Mutating a nanobody against a WPP domain-containing protein

The target is a WPP domain-containing protein from Araucariaceae: MAASQFSFSLWPPSERTRAAVVERMEKTLSSPSVLSKKYGQFDTEQAYSVAKRIEEEAFAASKDAATSESGDNGSHVLQFYSKEISKRMLEAAKSHASNQNTPHDNHSVSQEGAPNPATQASDS

The starting nanobody, numbered sequentially along its chain: QVQLQESGGGLVQPGGSLRLSCAASGTTYLILWMGWYRQAPGKERELVASILSDIAAKYAESVEGRFTISRDNVKNTLYLQMNSLKPEDTAMYYCRDNNEPSWGQGTQVTVSS

Structure prediction before any mutation:
């Protein structure tokens, strides 16, 4: 439905839009929110640094997903991008909580290194 | 889980206006990409307007200039201001948080004299 229902593609977001995404992520991490109430609030500089990294990683992963041309107006790629951001935000918040609580937890999520550009399985 | 509740639909004359609301509640981490969709009888559900974050609004060609999507991040509420309504806008309207697979029940908009 690329050309007949929308006169433009949803993907990729502009640089200005990507900056707005980073700002919203930063605010979610550094202000009272569902996420920060559960896992701890980042300070502003830390939140910006983490938000920037996550957005760049999500965008890069989404470019790989875009190579296969699904035949929509970029909706599936944008959905993938949004989902990658949410997943990475949660992972970062959990890692932040572990660092603040003197992590000696041998059973919890490891802080790094989900290794994968899993070939495609974005699993929950 | 996010819960979505649409409201604001109704019967309106051609040329009239309605404002739809979509309240999101429940457990959510970040609602980044949201949109309004509509489904007329016998047709597929189609994207009408979307907003990424709170600045990148995009519209279907058939509604551009007449509809405005907006978002109140404090209330977690998405809005669709619909002006200059036409009979072909008659449909069930749904909001969606595109990070989640859930849909609301929709709100009916009927444009008829």
């Amino acid at each position: 439905m690329a050309a007949s229902q929308f006169s433009f593609s949803l993907w990729p977001p502009s640089e200005r839009t990507r900056a707005a995404v980073v700002e919203r992520m930063e605010k979610t991490l550094s202000s009272p929110s569902v996420l920060s109430k559960k896992y701890g609030q980042f300070d502003t500089e830390q939140a910006y640094s983490v938000a920037k990294r996550i957005e760049e990683e999500a965008f890069a992963a989404s470019k790989d997903a875009a190579t296969s041309e699904s035949g929509d107006n970029g909706s599936h790629v944008l959905q993938f991008y949004s989902k990658e951001i949410s997943k990475r935000m949660l992972e970062a918040a959990k890692s932040h909580a572990s660092n603040q609580n003197t992590p000696h937890d041998n059973h919890s999520v490891s802080q790094e290194g989900a290794p994968n550009p899993a070939t495609q399985a974005s699993d929950s | 889980q996010v819960q979505l509740q649409e409201s604001g639909g109704g019967l309106v004359q051609p040329g009239g206006s309605l404002r739809l609301s979509c309240a999101a509640s429940g457990t959510t981490y970040l609602i980044l990409w949201m949109g309004w969709y509509r489904q007329a009888p016998g047709k597929e559900r189609e994207l009408v307007a979307s907003i990424l974050s709170d600045i990148a609004a995009k519209y279907a060609e058939s509604v551009e200039g007449r509809f405005t999507i907006s978002r109140d991040n404090v209330k977690n509420t998405l809005y669709l201001q619909m002006n200059s309504l036409k009979p072909e806008d008659t449909a069930m309207y749904y909001c969606r948080d595109n990070n989640e697979p859930s849909w609301g029940q929709g709100t009916q908009v009927t444009v008829s004299s």

All structures and binding effects here are computed predictions that only experiments could confirm.

Q: Binder S53 sits against target A20 and V21 and hydrogen-bonds to the A20 backbone. What does S53→R do?

A: Predicted binding is much weaker, and the starting design remains the current lead. The variant cannot be placed reliably on the target. Arginine is probably too long for a spot so close to the helix.

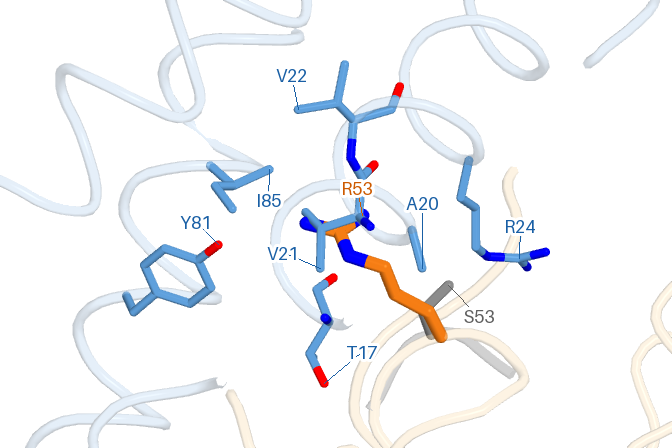
S53→R laid onto the earlier pose, with the old side chain gray, the new one orange, and target residues including A20, V21 and R24 blue. Each close-up shows one of several predicted models, with close polar atoms joined by dashes; the text counts only contacts that most of the models share.

Q: Binder W33 lies against target L10, S75, L78 and Q79. How does W33→H fare?

A: It is a poorer predicted binder and is dropped. Histidine keeps only L78, and binder S53 loses its hydrogen bond. The smaller, more polar ring likely covers this patch less well.

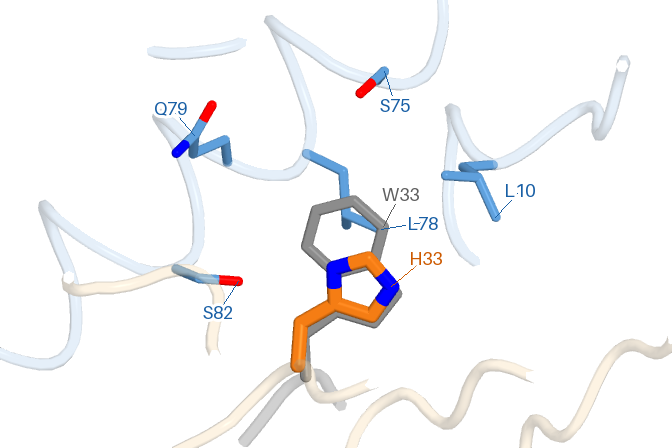
W33→H among target L10, S75, L78, Q79 and S82.

Q: Binder L30 rests against target R24. What follows from L30→R?

A: Predicted affinity decreases sharply, so leucine stays. No dependable binding arrangement emerges, but a positive charge beside R24 plausibly replaces nonpolar contact with repulsion.

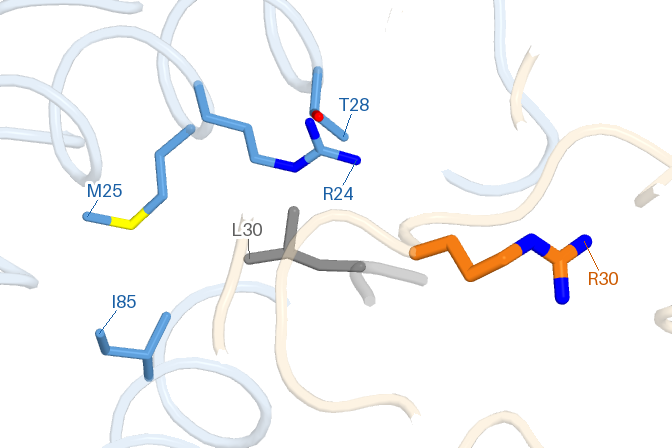
L30→R near target R24, M25, T28 and I85.

Q: Back at binder W33, against target L10, S75, L78 and Q79, what about W33→M?

A: Predicted binding is reduced, and the current lead stands. The variant's placement is uncertain. Methionine is hydrophobic yet does not substitute, suggesting that tryptophan's broad, rigid shape matters.

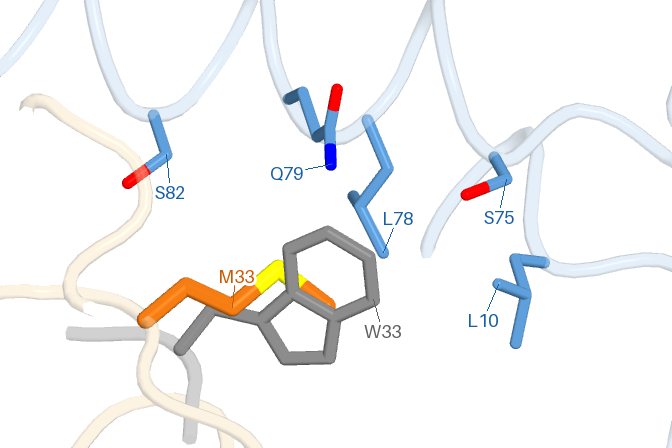
W33→M with target L10, S75, L78, Q79 and S82.

Q: Binder Y29 touches target L35 and L90. What is the effect of Y29→N?

A: Predicted binding is essentially unchanged, and the variant is not adopted. Asparagine only grazes L90, and binder N99 loses its contacts with target S82 and S86. The ring appears dispensable here, though the contacts do not explain why these losses cost so little.

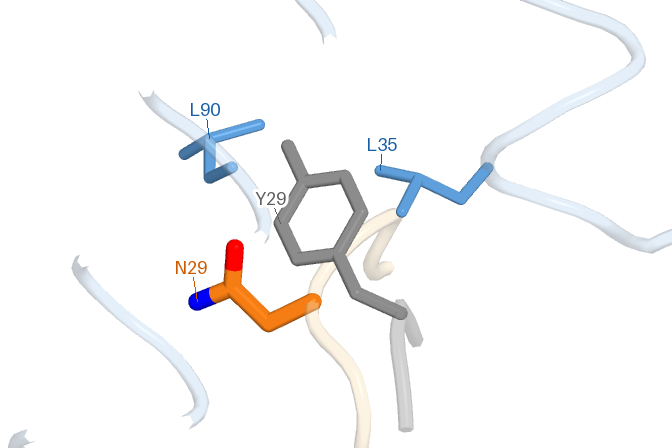
Y29→N beside target L35 and L90.

Q: Binder I31, in the CDR1 loop, just brushes target R24. Does I31→L change anything?

A: Predicted binding is stronger, and this variant becomes the current lead. L31 itself remains marginal, but its neighbour L30 gains a backbone hydrogen bond to target R24 and contact with target M25. Moving the side chain's branch away from the backbone may let the loop settle more closely.

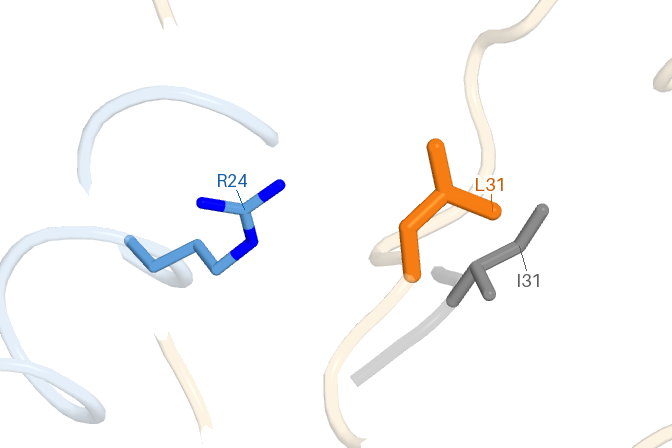
I31→L beside target R24.

Q: Binder S50, in CDR2, makes slight contact with target L10. What happens with S50→R?

A: The mutation is predicted to destabilize the complex greatly and is discarded. With no trustworthy pose, we can only infer that a bulky, charged group fits badly beside this nonpolar residue.

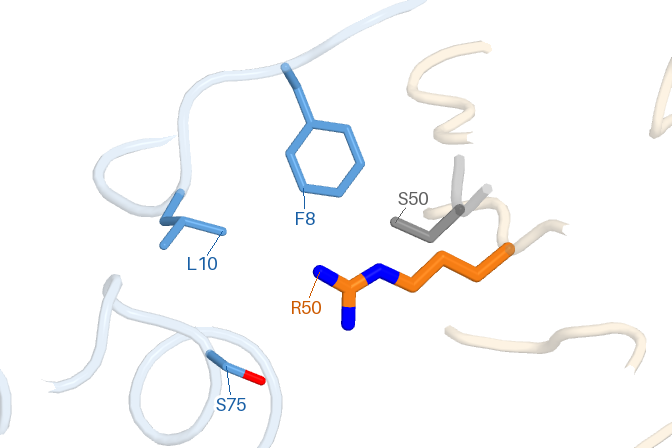
S50→R near target F8, L10 and S75.

Q: Binder T28 skims target V34. How does T28→Y compare?

A: Predicted affinity increases, and Y28 joins L31 in the current lead. Tyrosine still only skims V34. The gains lie elsewhere: binder Y29, E61 and N99 meet target L90, S7 and K83, respectively. A small adjustment in how the nanobody sits may be responsible.

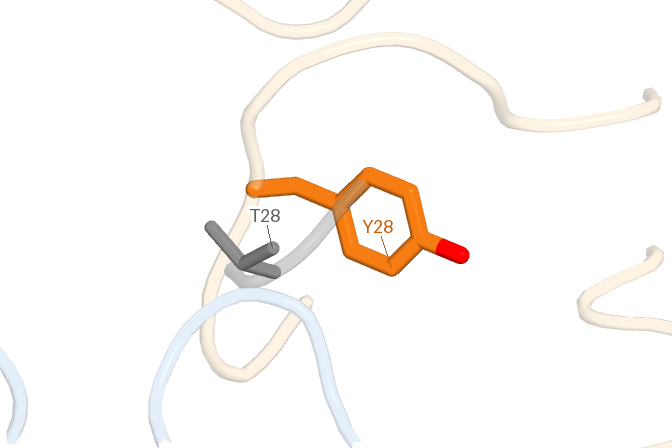
T28→Y, with the old binder laid onto the new pose and no target residue close enough to draw.

Q: Binder S53 contacts target A20 and V21, with a hydrogen bond to the A20 backbone. What does S53→Q bring?

A: This is a far poorer predicted binder, so serine stays. Glutamine touches target A20 and R24 without that hydrogen bond, and binder D54 loses a salt bridge to R24. As with arginine, the side chain is probably too long.

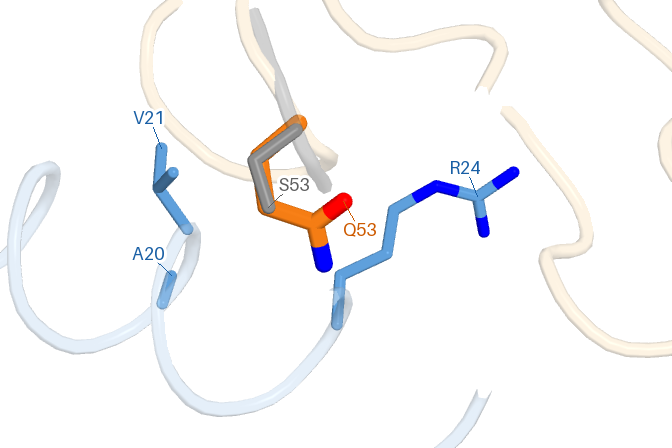
S53→Q with target A20, V21 and R24.

Q: Binder W33 covers target S75, L78 and Q79. In CDR3, the N98 backbone bonds to target Q79, while N99 bonds to target S82 and touches K83. What do W33→T, N98→T and N99→H do together?

A: Predicted binding is greatly reduced, and none is kept. T33 hydrogen-bonds to target S82 but gives up tryptophan's contacts, T98 loses the Q79 bond, and H99 lies along target S82, K83 and S86. Losing tryptophan likely contributes, though these mutations cannot be separated.

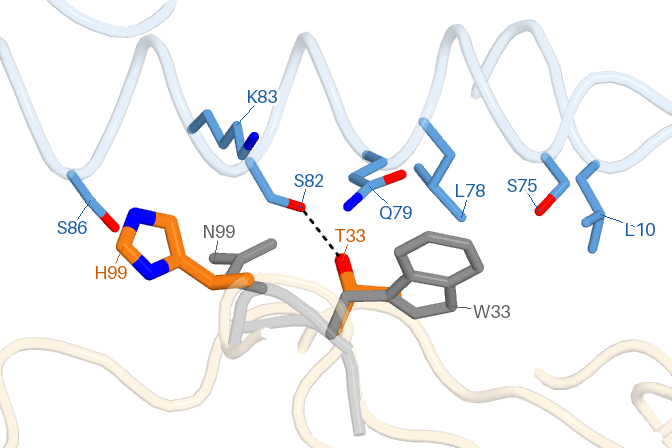
N99→H and W33→T near target L78, Q79, S82, K83 and S86.

Q: Binder Y59 grazes target F6, binder R96 has no lasting target contact, and the binder's N98 backbone bonds to target Q79. What comes of Y59→H, R96→T and N98→Y?

A: Predicted affinity decreases steeply, leaving the current lead in place. H59 brushes target F8, T96 makes no stable contact, and Y98 loses the Q79 bond. Binder L30 also loses its bond to target R24. Altered loop shapes could explain this, but no single mutation can be blamed.

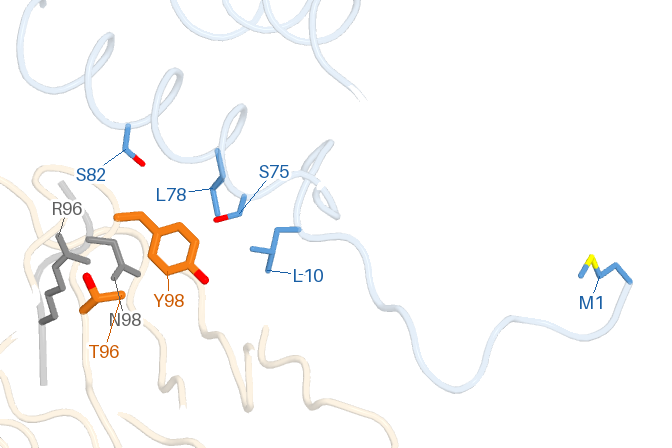
N98→Y and R96→T with target L10, S75, L78 and S82.

Q: Binder Y29 now touches target V34, L35 and L90, binder Y59 grazes target F6, and binder N99 engages target S82 and K83. How do Y29→N, Y59→W and N99→T fare?

A: Together they are predicted to stabilize the complex, and all enter the current lead. N29 keeps L35 and hydrogen-bonds to the target's S86 backbone. T99 retains the S82 and K83 contacts and adds a backbone bond to target Q79, while W59 has no persistent contact. The new bonds may help, but credit belongs to the combination, since Y29→N alone is about neutral in the starting design.

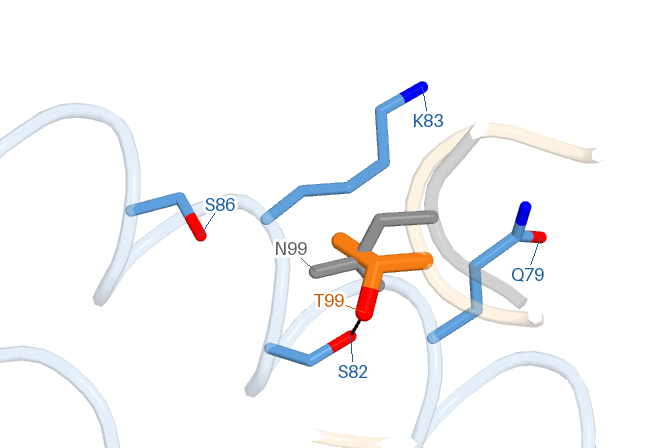
N99→T beside target Q79, S82, K83 and S86.

Q: Binder A57, in CDR2, scarcely reaches target L10. What does A57→G do?

A: Predicted binding is much weaker, so alanine stays. Glycine holds no steady contact, the nanobody shifts, and binder T99 loses its hold on target S82. Added backbone flexibility may unsettle CDR2, with effects across the interface.

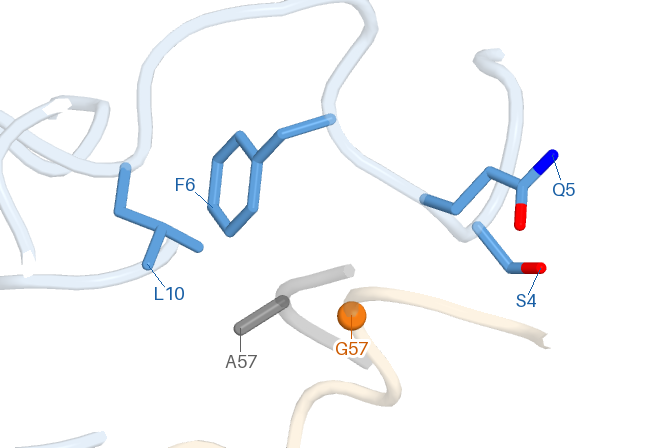
A57→G near target S4, Q5, F6 and L10.

Q: Binder L31 and E100 lightly touch target R24 and K83, respectively, and binder T99 engages target Q79, S82 and K83. What about L31→E, T99→D and E100→L?

A: The variant is a much poorer predicted binder and is set aside. Acidic groups near R24 and K83 might look complementary, yet no reliable pose emerges. Contacts therefore cannot explain the result, although disturbed loop conformations are possible.

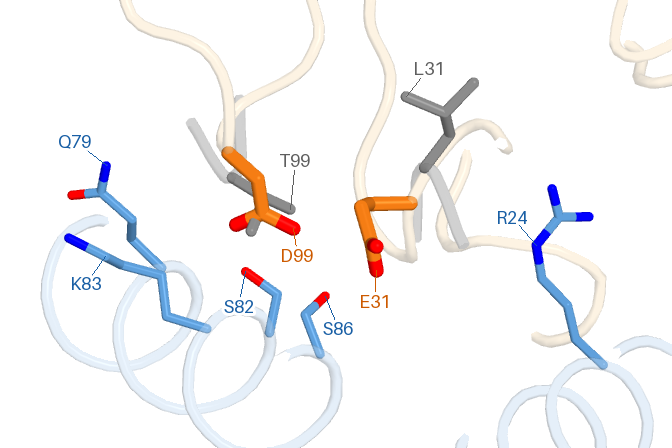
T99→D and L31→E laid onto the earlier pose, with target R24, Q79, S82, K83 and S86.

Q: Binder K58 leans on target L10. How does K58→I turn out?

A: Predicted affinity decreases, and lysine is retained. Isoleucine loses L10, although binder W59 picks it up. Lysine's long carbon chain probably reaches where a shorter, branched one cannot.

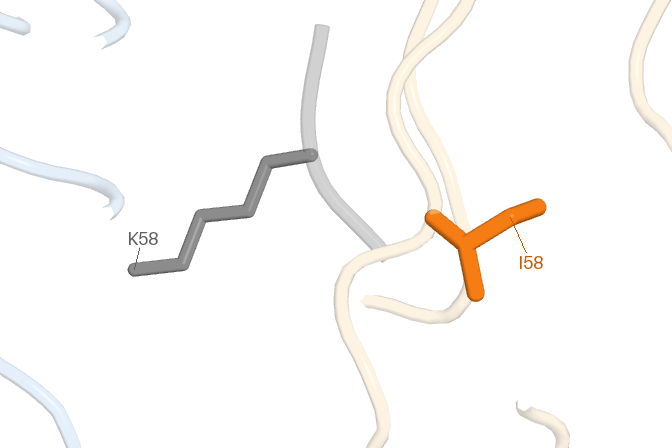
K58→I, with the old binder laid onto the new pose and no target residue near enough to draw.

Q: Binder L31 makes only glancing contact with target R24. What is the result of L31→P?

A: Predicted binding is sharply reduced, and the current lead stands. The variant has no convincing placement. Proline restricts the backbone and removes its amide hydrogen, which may distort the loop carrying binder L30, L32 and W33.

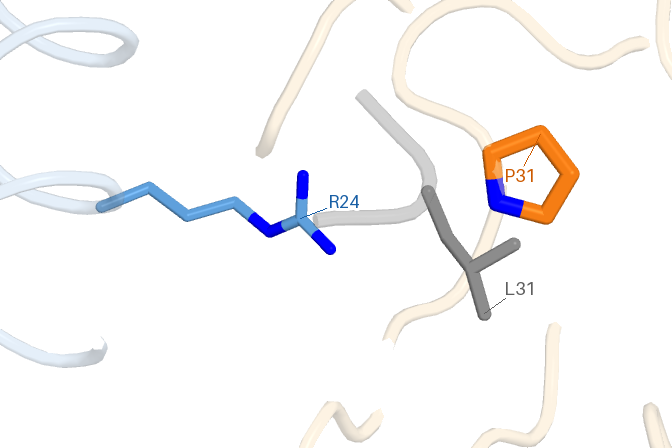
L31→P beside target R24.

The best design overall, a far better predicted binder than the start, carries T28→Y, Y29→N, I31→L, Y59→W and N99→T: QVQLQESGGGLVQPGGSLRLSCAASGTYNLLLWMGWYRQAPGKERELVASILSDIAAKWAESVEGRFTISRDNVKNTLYLQMNSLKPEDTAMYYCRDNTEPSWGQGTQVTVSS

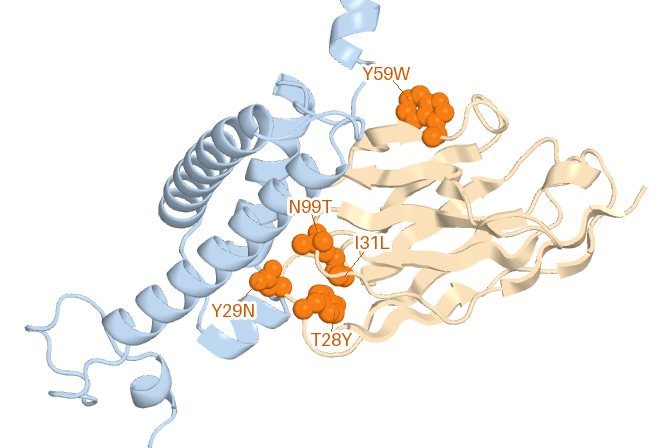
The final complex, with the target pale blue, the binder pale orange and side chains that differ from the start as orange spheres.

For this target, the predictions favor hydrophobic CDR1 side chains laid across its helices. Binder L30 meets target R24, M25, T28 and M89, binder L32 meets target V21, S82 and I85, and the broad ring of binder W33 covers target L10, S75, L78 and Q79. Leucine is preferred at binder position 31 and tyrosine at 28, apparently for indirect reasons. In CDR2, they favor a small serine at 53, bonded to the target's A20 backbone, and a long lysine at 58 reaching target L10. Polar contacts complete the modelled interface, joining binder N29 to target S86, and binder N98 and T99 to the target helix around Q79 and S82.

The predictions disfavor long side chains at binder position 53, arginine at 30 or 50, smaller replacements for W33, proline at 31 and glycine at 57. Even a residue that hardly meets the target can matter greatly to predicted binding.